# Shaping a nanobody against a bacterial DUF1330 protein

The most distinctive residue of this site has no side chain. It is a loop glycine whose backbone lies open to hydrogen bonding, on a surface shared with leucines, valines and a tyrosine. It belongs to the target, a bacterial DUF1330 domain-containing protein, and the binder is a nanobody (VHH).

Target sequence: MAVYALCELEPGDLHGMQPYLDGVAETITSHGGRYLVAGQSPEVIEGGPGEYPVKVVLEFPSVEAFKTWYASAEYQAILPFRRNNSTANFYVMEGVATSR

Starting nanobody: QVQLQESGGGLVQPGGSLRLSCAASGFTYNYLLMSWVRQAPGEGREWVSYIVVYNGKTYYADSVKGRFTIARDNVKNTLYLLMDSLKSDDTAVYYCAREGLPGSPESTNNDFAVWGQGTQVTVSS

The two are predicted to dock like this:
């Protein structure tokens, strides 16, 4: 069952995030994930921009693939560069099943 | 599709000034950064400056800090680089880009970026 991860973040020092930004896409694709929305400040149709202005949407083939990626040595090695240089909420949600 | 075109390059004496422009056309919702990168003949690419779209903060490479100013006009969707006190080391093709995450703002190769065609700046020796 495909899962969808939403990260919303307020970047701080983007220079300090450099190792994360350079490496993160490969960690995602090597675990079967892909970007559906690269980081951007979306157009607000109703309400406000949410808690943090930048949105990223990822797809993974399963919750197991997502959790394996998140816990992986290669992702964990770069994660501090994002966490120390931004504030974020990160969610994972199950996609709609087409059968059963 | 966003398309970017740089202009304003040219030949200038050392100590001179130039203003580069980067015009964007097309749909523009898919970016976090607007940036300038340069490449001298026979050299690798060097990031110059970027501006963070949502909050307007600006950043500069040490080699241009105090001499160059990045600015944008949201109404015209145009990015500028104001270059003062030009030196021969500033001779390069200057490219603008619009970048989303991932990819580092100091990276000169970002798969999630749209790049312009470049404009030549030559500072006479």
């Amino acid at each position: 069952m495909a899962v969808y991860a939403l990260c919303e973040l307020e970047p701080g020092d983007l220079h300090g995030m450099q190792p994360y930004l350079d490496g993160v896409a490969e960690t995602i694709t090597s675990h079967g994930g892909r970007y559906l929305v690269a980081g951007q400040s979306p157009e607000v149709i109703e309400g406000g921009p949410g808690e943090y202005p930048v949105k990223v949407v990822l797809e993974f083939p399963s919750v197991e693939a997502f959790k394996t990626w998140y816990a992986s040595a290669e992702y964990q090695a770069i994660l501090p560069f994002r966490r120390n240089n931004s504030t974020a909420n990160f969610y994972v949600m199950e996609g709609v099943a087409t059968s059963r | 599709q966003v398309q970017l075109q740089e202009s304003g390059g040219g030949l200038v004496q050392p100590g001179g000034s130039l203003r580069l422009s980067c015009a964007a056309s097309g749909f523009t919702y898919n970016y976090l950064l607007m940036s300038w990168v340069r490449q001298a003949p026979g050299e690798g690419r060097e990031w110059v400056s970027y501006i963070v779209v949502y909050n307007g903060k600006t950043y500069y490479a040490d080699s241009v800090k105090g001499r160059f100013t990045i600015a944008r006009d949201n109404v015209k969707n145009t990015l500028y680089l104001l270059m003062d006190s030009l030196k021969s080391d500033d001779t390069a093709v200057y490219y603008c880009a619009r970048e989303g995450l991932p990819g580092s703002p100091e990276s000169t190769n970002n798969d999630f970026a749209v790049w312009g065609q470049g404009t030549q700046v030559t500072v006479s020796s």

All structures and binding effects described here were computed, not measured. Residues are numbered sequentially along each chain, without an antibody numbering scheme.

In the starting model, the nanobody's third binding loop, CDR3, made most of the contacts. Its L101 and G103 formed backbone-to-backbone hydrogen bonds with target G39 and L21, respectively. Binder Y54 in CDR2 and Y29 in CDR1 extended the interface.

## Trial 1: L101R

Binder L101 in CDR3 rested against target L21 and G39, besides bonding to the G39 backbone. Introducing L101R greatly decreased the predicted affinity, and the starting design was kept.

The variant could not be placed reliably on the target, so its contacts are unknown. Arginine can make the same backbone bond as leucine, which points to the side chain: a long, charged group probably fitted poorly beside the target's leucine.

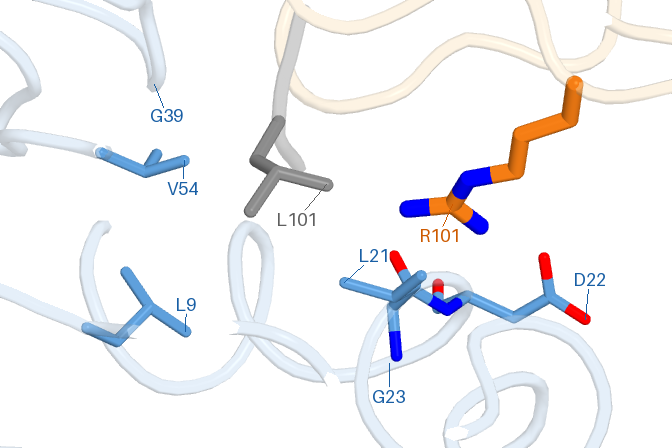
L101R laid onto the earlier pose, with the old side chain gray, the new one orange, and target residues including L9, L21 and G39 blue. Dashes in these pictures mark polar contacts in a single prediction; a bond that most other predictions lack is treated as absent in the text.

## Trial 2: N30F+S104D+F112W

Binder N30 in CDR1 grazed target Q40. In CDR3, S104 lay against target Q18, and F112 against Y35 and A38. The set N30F+S104D+F112W was predicted to fall far short of the best design so far and was dropped.

No dependable binding geometry emerged. The larger rings may have crowded the interface, or the aspartate may have been costly to remove from water, but these effects cannot be separated.

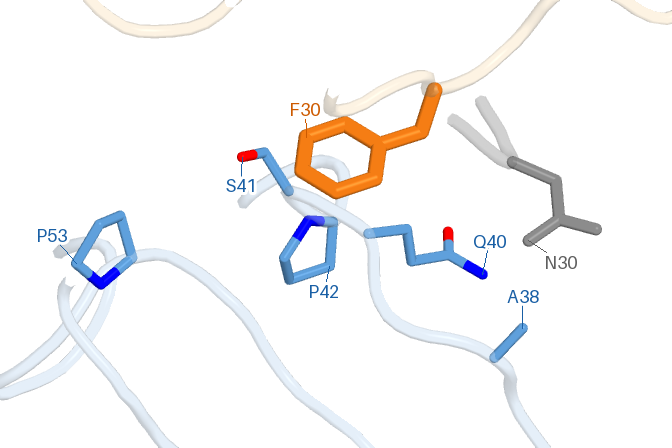
N30F laid onto the earlier pose, near target A38, Q40 and S41.

## Trial 3: Y29S+P102F+E106D

Binder Y29 in CDR1 contacted target E43. In CDR3, P102 sat against target V24 and Y35, while E106 touched and hydrogen-bonded to H15. Y29S+P102F+E106D was flagged as looser in prediction than the best design so far and was set aside.

The modelled placement was uncertain. Proline restricts a loop's backbone, so phenylalanine could have changed the shape of CDR3 as well as its bulk. Shortening the other side chains may also have cost contacts.

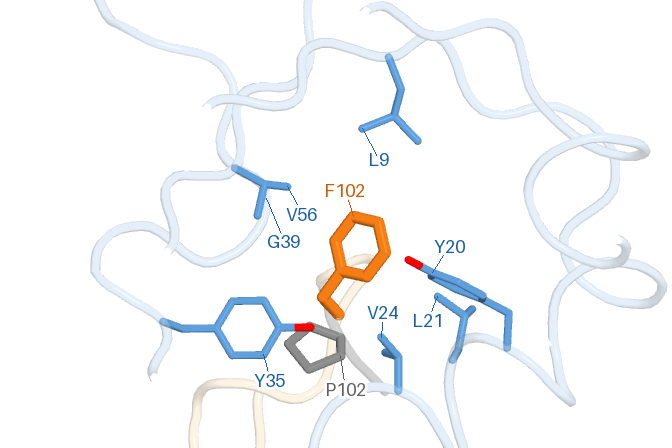
P102F with target L21, V24 and Y35.

## Trial 4: N30T+L101H+S104Y

These mutations replaced binder N30, which brushed target Q40, L101, which met L21 and G39, and S104, which met Q18. Introducing N30T+L101H+S104Y sharply lowered the computed affinity, and none was retained.

The new contacts could not be assigned. Histidine, like arginine in trial 1, is more polar than leucine, so the result is consistent with a hydrophobic preference at position 101. The accompanying mutations make this weaker evidence.

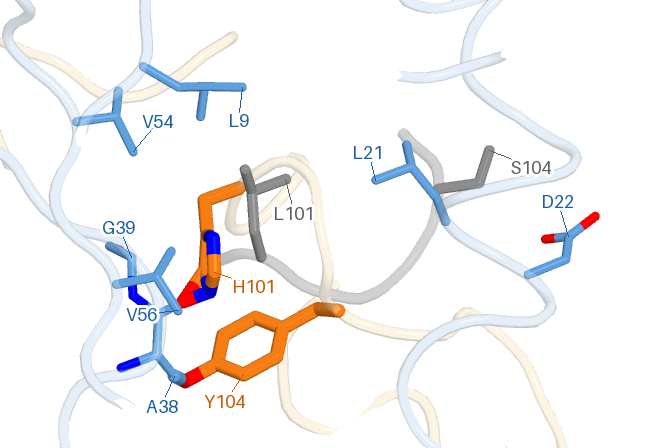
L101H and S104Y with target L9, L21, D22 and G39.

## Trial 5: E99L

Binder E99, near the start of CDR3, had no persistent contact with the target. E99L underperformed the best design so far in predicted binding, so the glutamate stayed.

The variant had no well-defined pose, and direct contacts do not explain the loss. A residue at the base of a loop can influence how its tip is presented, which may have mattered here.

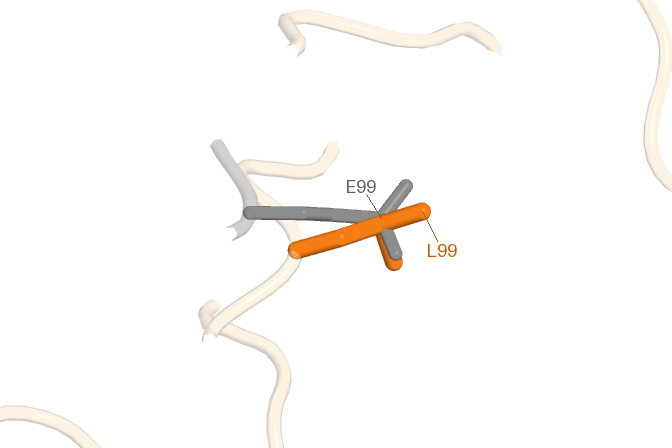
E99L laid onto the earlier pose, with no target residue close enough to draw.

## Trial 6: Y54R+L101N+P102V

Binder Y54 in CDR2 nestled against target P11, P53 and V54 and hydrogen-bonded to the P11 backbone. In CDR3, L101 and P102 covered target L21, G39, V24 and Y35. The prediction marked Y54R+L101N+P102V as much looser than the best design so far, and it was discarded.

No trustworthy complex was obtained. Prolines and valines offer largely nonpolar surfaces, so exchanging a ring and a leucine for charged and polar groups plausibly removed useful packing. No single mutation can be blamed.

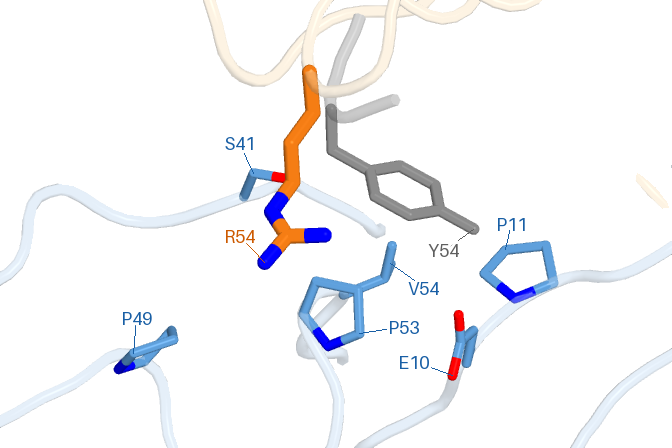
Y54R laid onto the earlier pose, among target E10, P11, P53 and V54.

## Trial 7: Y29N+S104V+E106S

Binder Y29 touched target E43, S104 touched Q18, and E106 hydrogen-bonded to H15. Introducing Y29N+S104V+E106S decreased the modelled affinity, leaving the starting design in place.

Where the variant would sit was unclear. All these target partners are polar. Valine offers them no side-chain hydrogen bond, and asparagine and serine may have been too short to reach as their predecessors did.

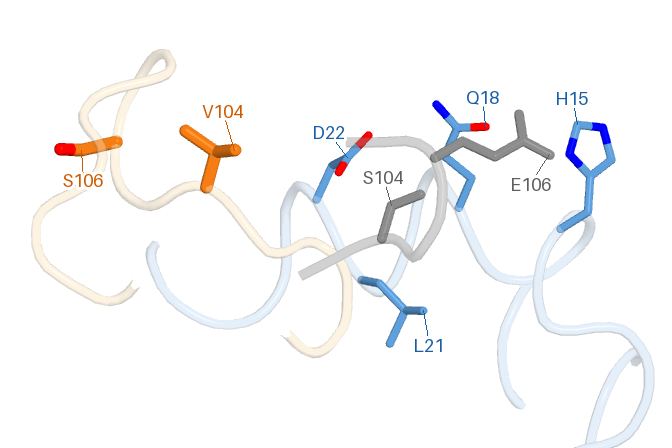
S104V and E106S laid onto the earlier pose, beside target H15, Q18, L21 and D22.

## Trial 8: T58K+G100I+E106D

Binder T58 in CDR2 made no lasting target contact. In CDR3, G100 skimmed target G39 and E106 bonded to H15. The set T58K+G100I+E106D stood below the best design so far in predicted binding and was not adopted.

Its interface remained unresolved. Branched isoleucine allows far fewer backbone shapes than glycine and might have strained the loop. E106D also appeared in trial 3, but neither trial isolated it.

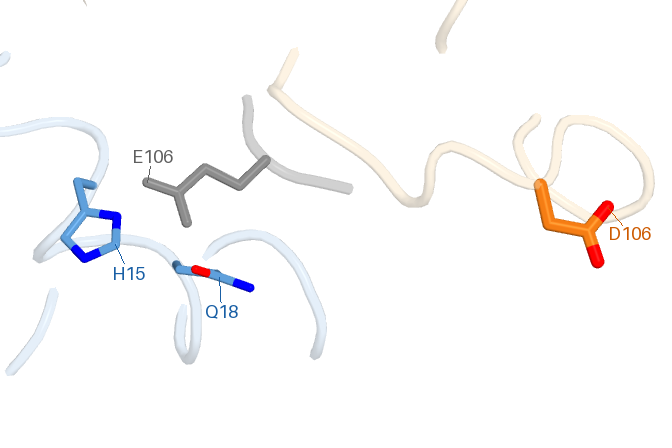
E106D laid onto the earlier pose, near target H15 and Q18.

## Trial 9: Y29D+S104F+E106Q

Binder Y29, S104 and E106, which met target E43, Q18 and H15 respectively, changed again. Y29D+S104F+E106Q was expected to bind more loosely than the best design so far and was left behind.

The model gave no reliable contacts. Aspartate near target E43 could have caused charge repulsion, and phenylalanine may have been too large for the serine's place.

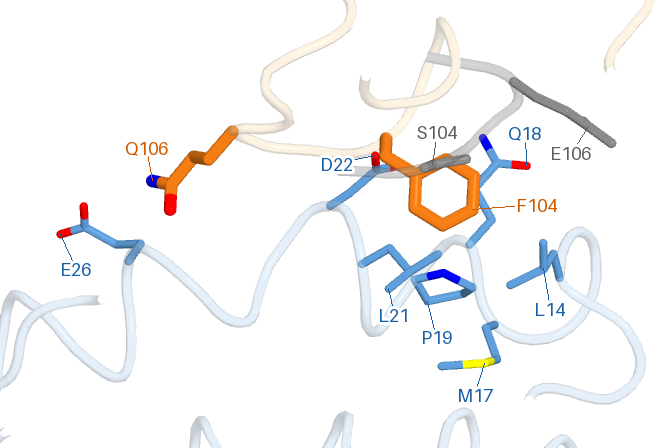
S104F and E106Q laid onto the earlier pose, with target L14, Q18, L21 and D22.

## Trial 10: N30Y+P102Y+G103L

Binder N30 lightly touched target Q40, P102 lay on V24 and Y35, and G103 bonded to the L21 backbone. Introducing N30Y+P102Y+G103L greatly reduced the predicted affinity, and the set was rejected.

The variant found no convincing placement. A proline followed by glycine often supports a tight turn, and bulky replacements may have distorted this stretch, though N30Y could also have contributed.

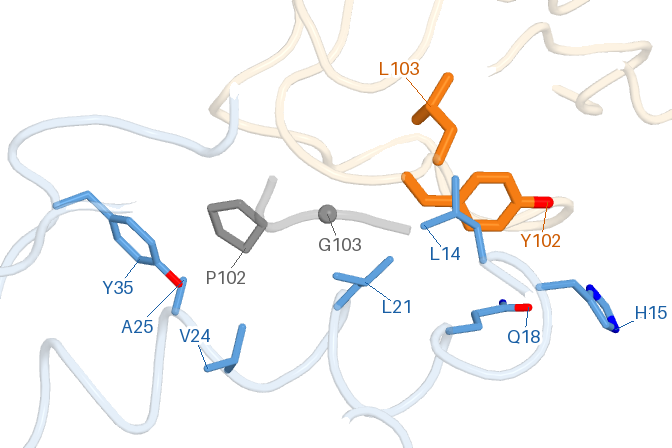
P102Y and G103L laid onto the earlier pose, with target L21, V24, A25 and Y35.

## Trial 11: G100S

Binder G100 in CDR3 made only glancing contact with target G39. G100S outperformed the best design so far in predicted binding and was carried forward.

The new serine packed against target A38. Because this mutation came alone, it can take the credit. A side chain here probably supplied contact that glycine could not, and may also have reduced the loop's flexibility.

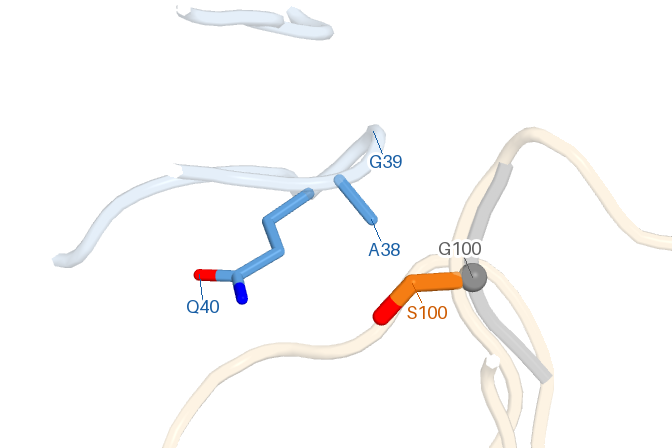
G100S beside target A38, G39 and Q40.

## Trial 12: Y50I

In the G100S design, binder Y50 in CDR2 just reached target L14. Y50I was flagged with a far looser predicted grip than the best design so far, so the tyrosine remained.

No clear pose was available, and the faint original contact hardly explains so large a loss. The ring may have supported neighboring binder residues, or its hydroxyl may have mattered.

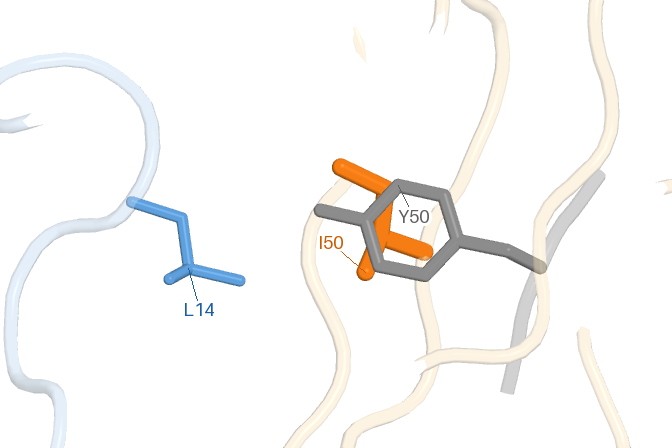
Y50I with target L14.

## Trial 13: K57N+S100R+D111E

Binder S100 rested on target A38, whereas K57 in CDR2 and D111 in CDR3 had no consistent target partners. Introducing K57N+S100R+D111E strongly decreased the computed affinity, and the G100S design was kept.

The complex was too uncertain to reveal a cause. Removing a positive charge from CDR2 and adding one beside binder E99 might have disturbed the nanobody's own loops.

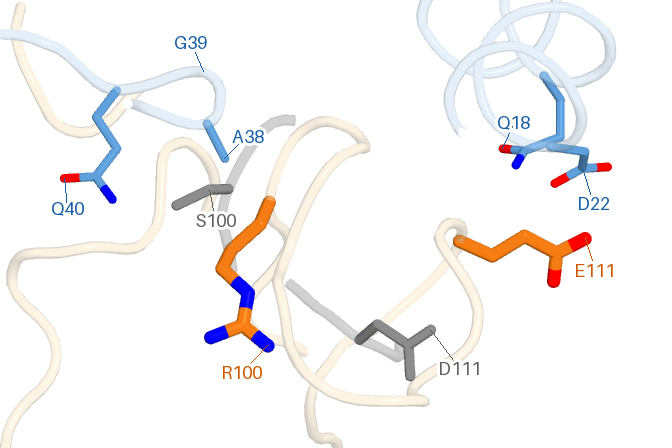
S100R and D111E with target Q18, D22, A38, G39 and Q40.

## Trial 14: E99M+S100R+D111E

Of these CDR3 residues, only binder S100 steadily touched the target, at A38. The set E99M+S100R+D111E far outperformed the best design so far in predicted binding and replaced it.

R100 still lay against target A38, E111 grazed it, and M99 made no stable target contact. Elsewhere, binder framework residue W47 gained packing with target L14, Y54 with S41, and S104 with L21. Binder Y54 lost its packing with target P11, L101 its packing with L21, and E106 its hydrogen bond to H15.

These scattered changes suggest that the whole interface resettled. S100R+D111E also appeared in trial 13, so the difference lay in adding E99M, keeping K57, or both. Since E99L alone was unfavorable, simply removing that charge seems an insufficient explanation.

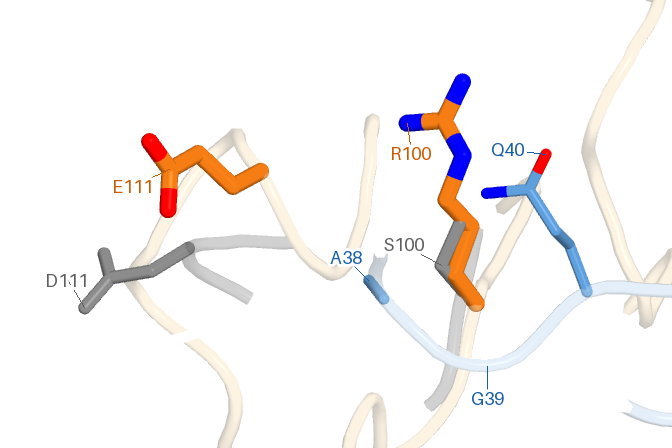
S100R and D111E beside target A38, G39 and Q40.

## Trial 15: S104I+P105N+E106L

Binder S104 now touched target L21 and hydrogen-bonded to D22, while P105 lay against Q18 and E106 against D22. S104I+P105N+E106L was predicted to be much looser than the best design so far and was not kept.

I104 packed against target L14 and L21 and made a backbone hydrogen bond to Q18, but the bond to D22 was gone. N105 only brushed Q18 and D22, and L106 had no steady partner. Binder L101 regained target L21, while W47 lost L14. The added hydrophobic packing apparently could not make up for the lost contacts and proline's rigidity.

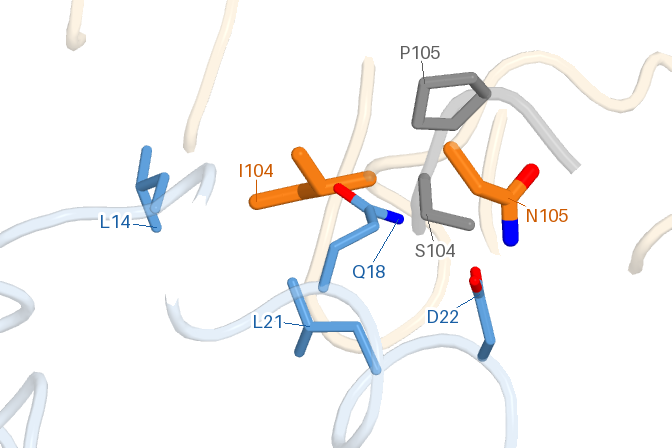
S104I and P105N with target L14, Q18, L21 and D22.

## Trial 16: R100V

Binder R100 in CDR3 lay against target A38. Introducing R100V decreased the predicted affinity, so arginine was retained.

Valine touched both A38 and G39. Binder Y54 regained target P11 and L101 regained L21, but W47 lost L14. S104 gave up target L21 and D22 for a hydrogen bond to Q18. This partial return toward the starting contacts suggests that arginine, in this background, helped maintain the rearranged interface.

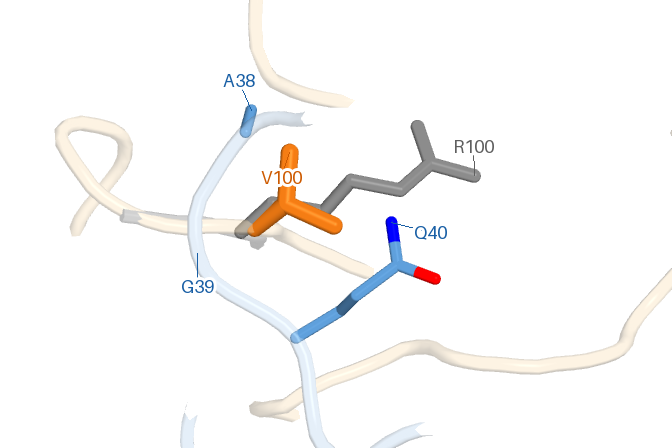
R100V beside target A38, G39 and Q40.

## The resulting design and what the target favors

The best design overall came from trial 14 and carried E99M+G100R+D111E relative to the start. Its predicted binding was far better than the starting design's, and its interface was modelled with confidence.

Final nanobody: QVQLQESGGGLVQPGGSLRLSCAASGFTYNYLLMSWVRQAPGEGREWVSYIVVYNGKTYYADSVKGRFTIARDNVKNTLYLLMDSLKSDDTAVYYCARMRLPGSPESTNNEFAVWGQGTQVTVSS

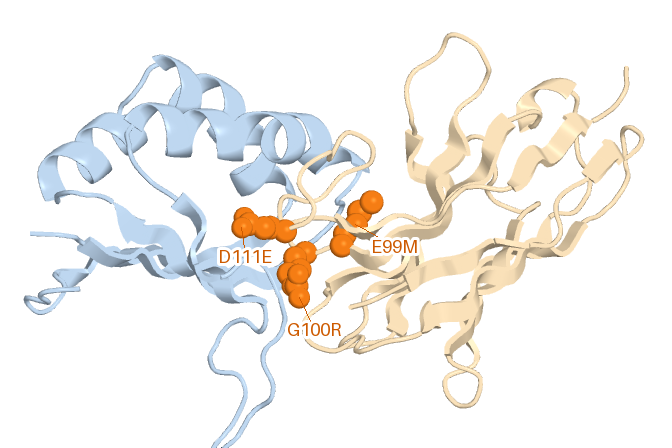
The whole final complex, with the target pale blue, the binder pale orange, and the side chains of E99M+G100R+D111E as orange spheres.

The predictions favor a CDR3 with a nonpolar core. Binder L101 packed against target L9 and G39 and bonded to the G39 backbone, P102 covered L21, V24 and Y35, and aromatic F112 met A25, Y35 and A38. Beside these, they favor keeping small, polar S104 bonded to target D22, with P105 on Q18 and E106 on D22, although those positions were only changed in groups. At position 100, facing target A38, serine was preferred to glycine, and arginine to valine when accompanied by M99, E111 and K57.

Outside CDR3, the models favor aromatic side chains. Binder W47 lay against target L14, H15 and L21, Y50 bonded to the L14 backbone, and Y54 bonded to E10 while covering S41, P53 and V54. In CDR1, N30, L32 and L33 met target Q40, V54 and L14, respectively.

The predictions argue most clearly against arginine at binder position 101 and isoleucine at 50, and also against leucine at 99 in the starting background. More tentatively, they discourage bulky replacements at 102 to 104, and trading the loop's polar contacts for extra hydrophobic surface.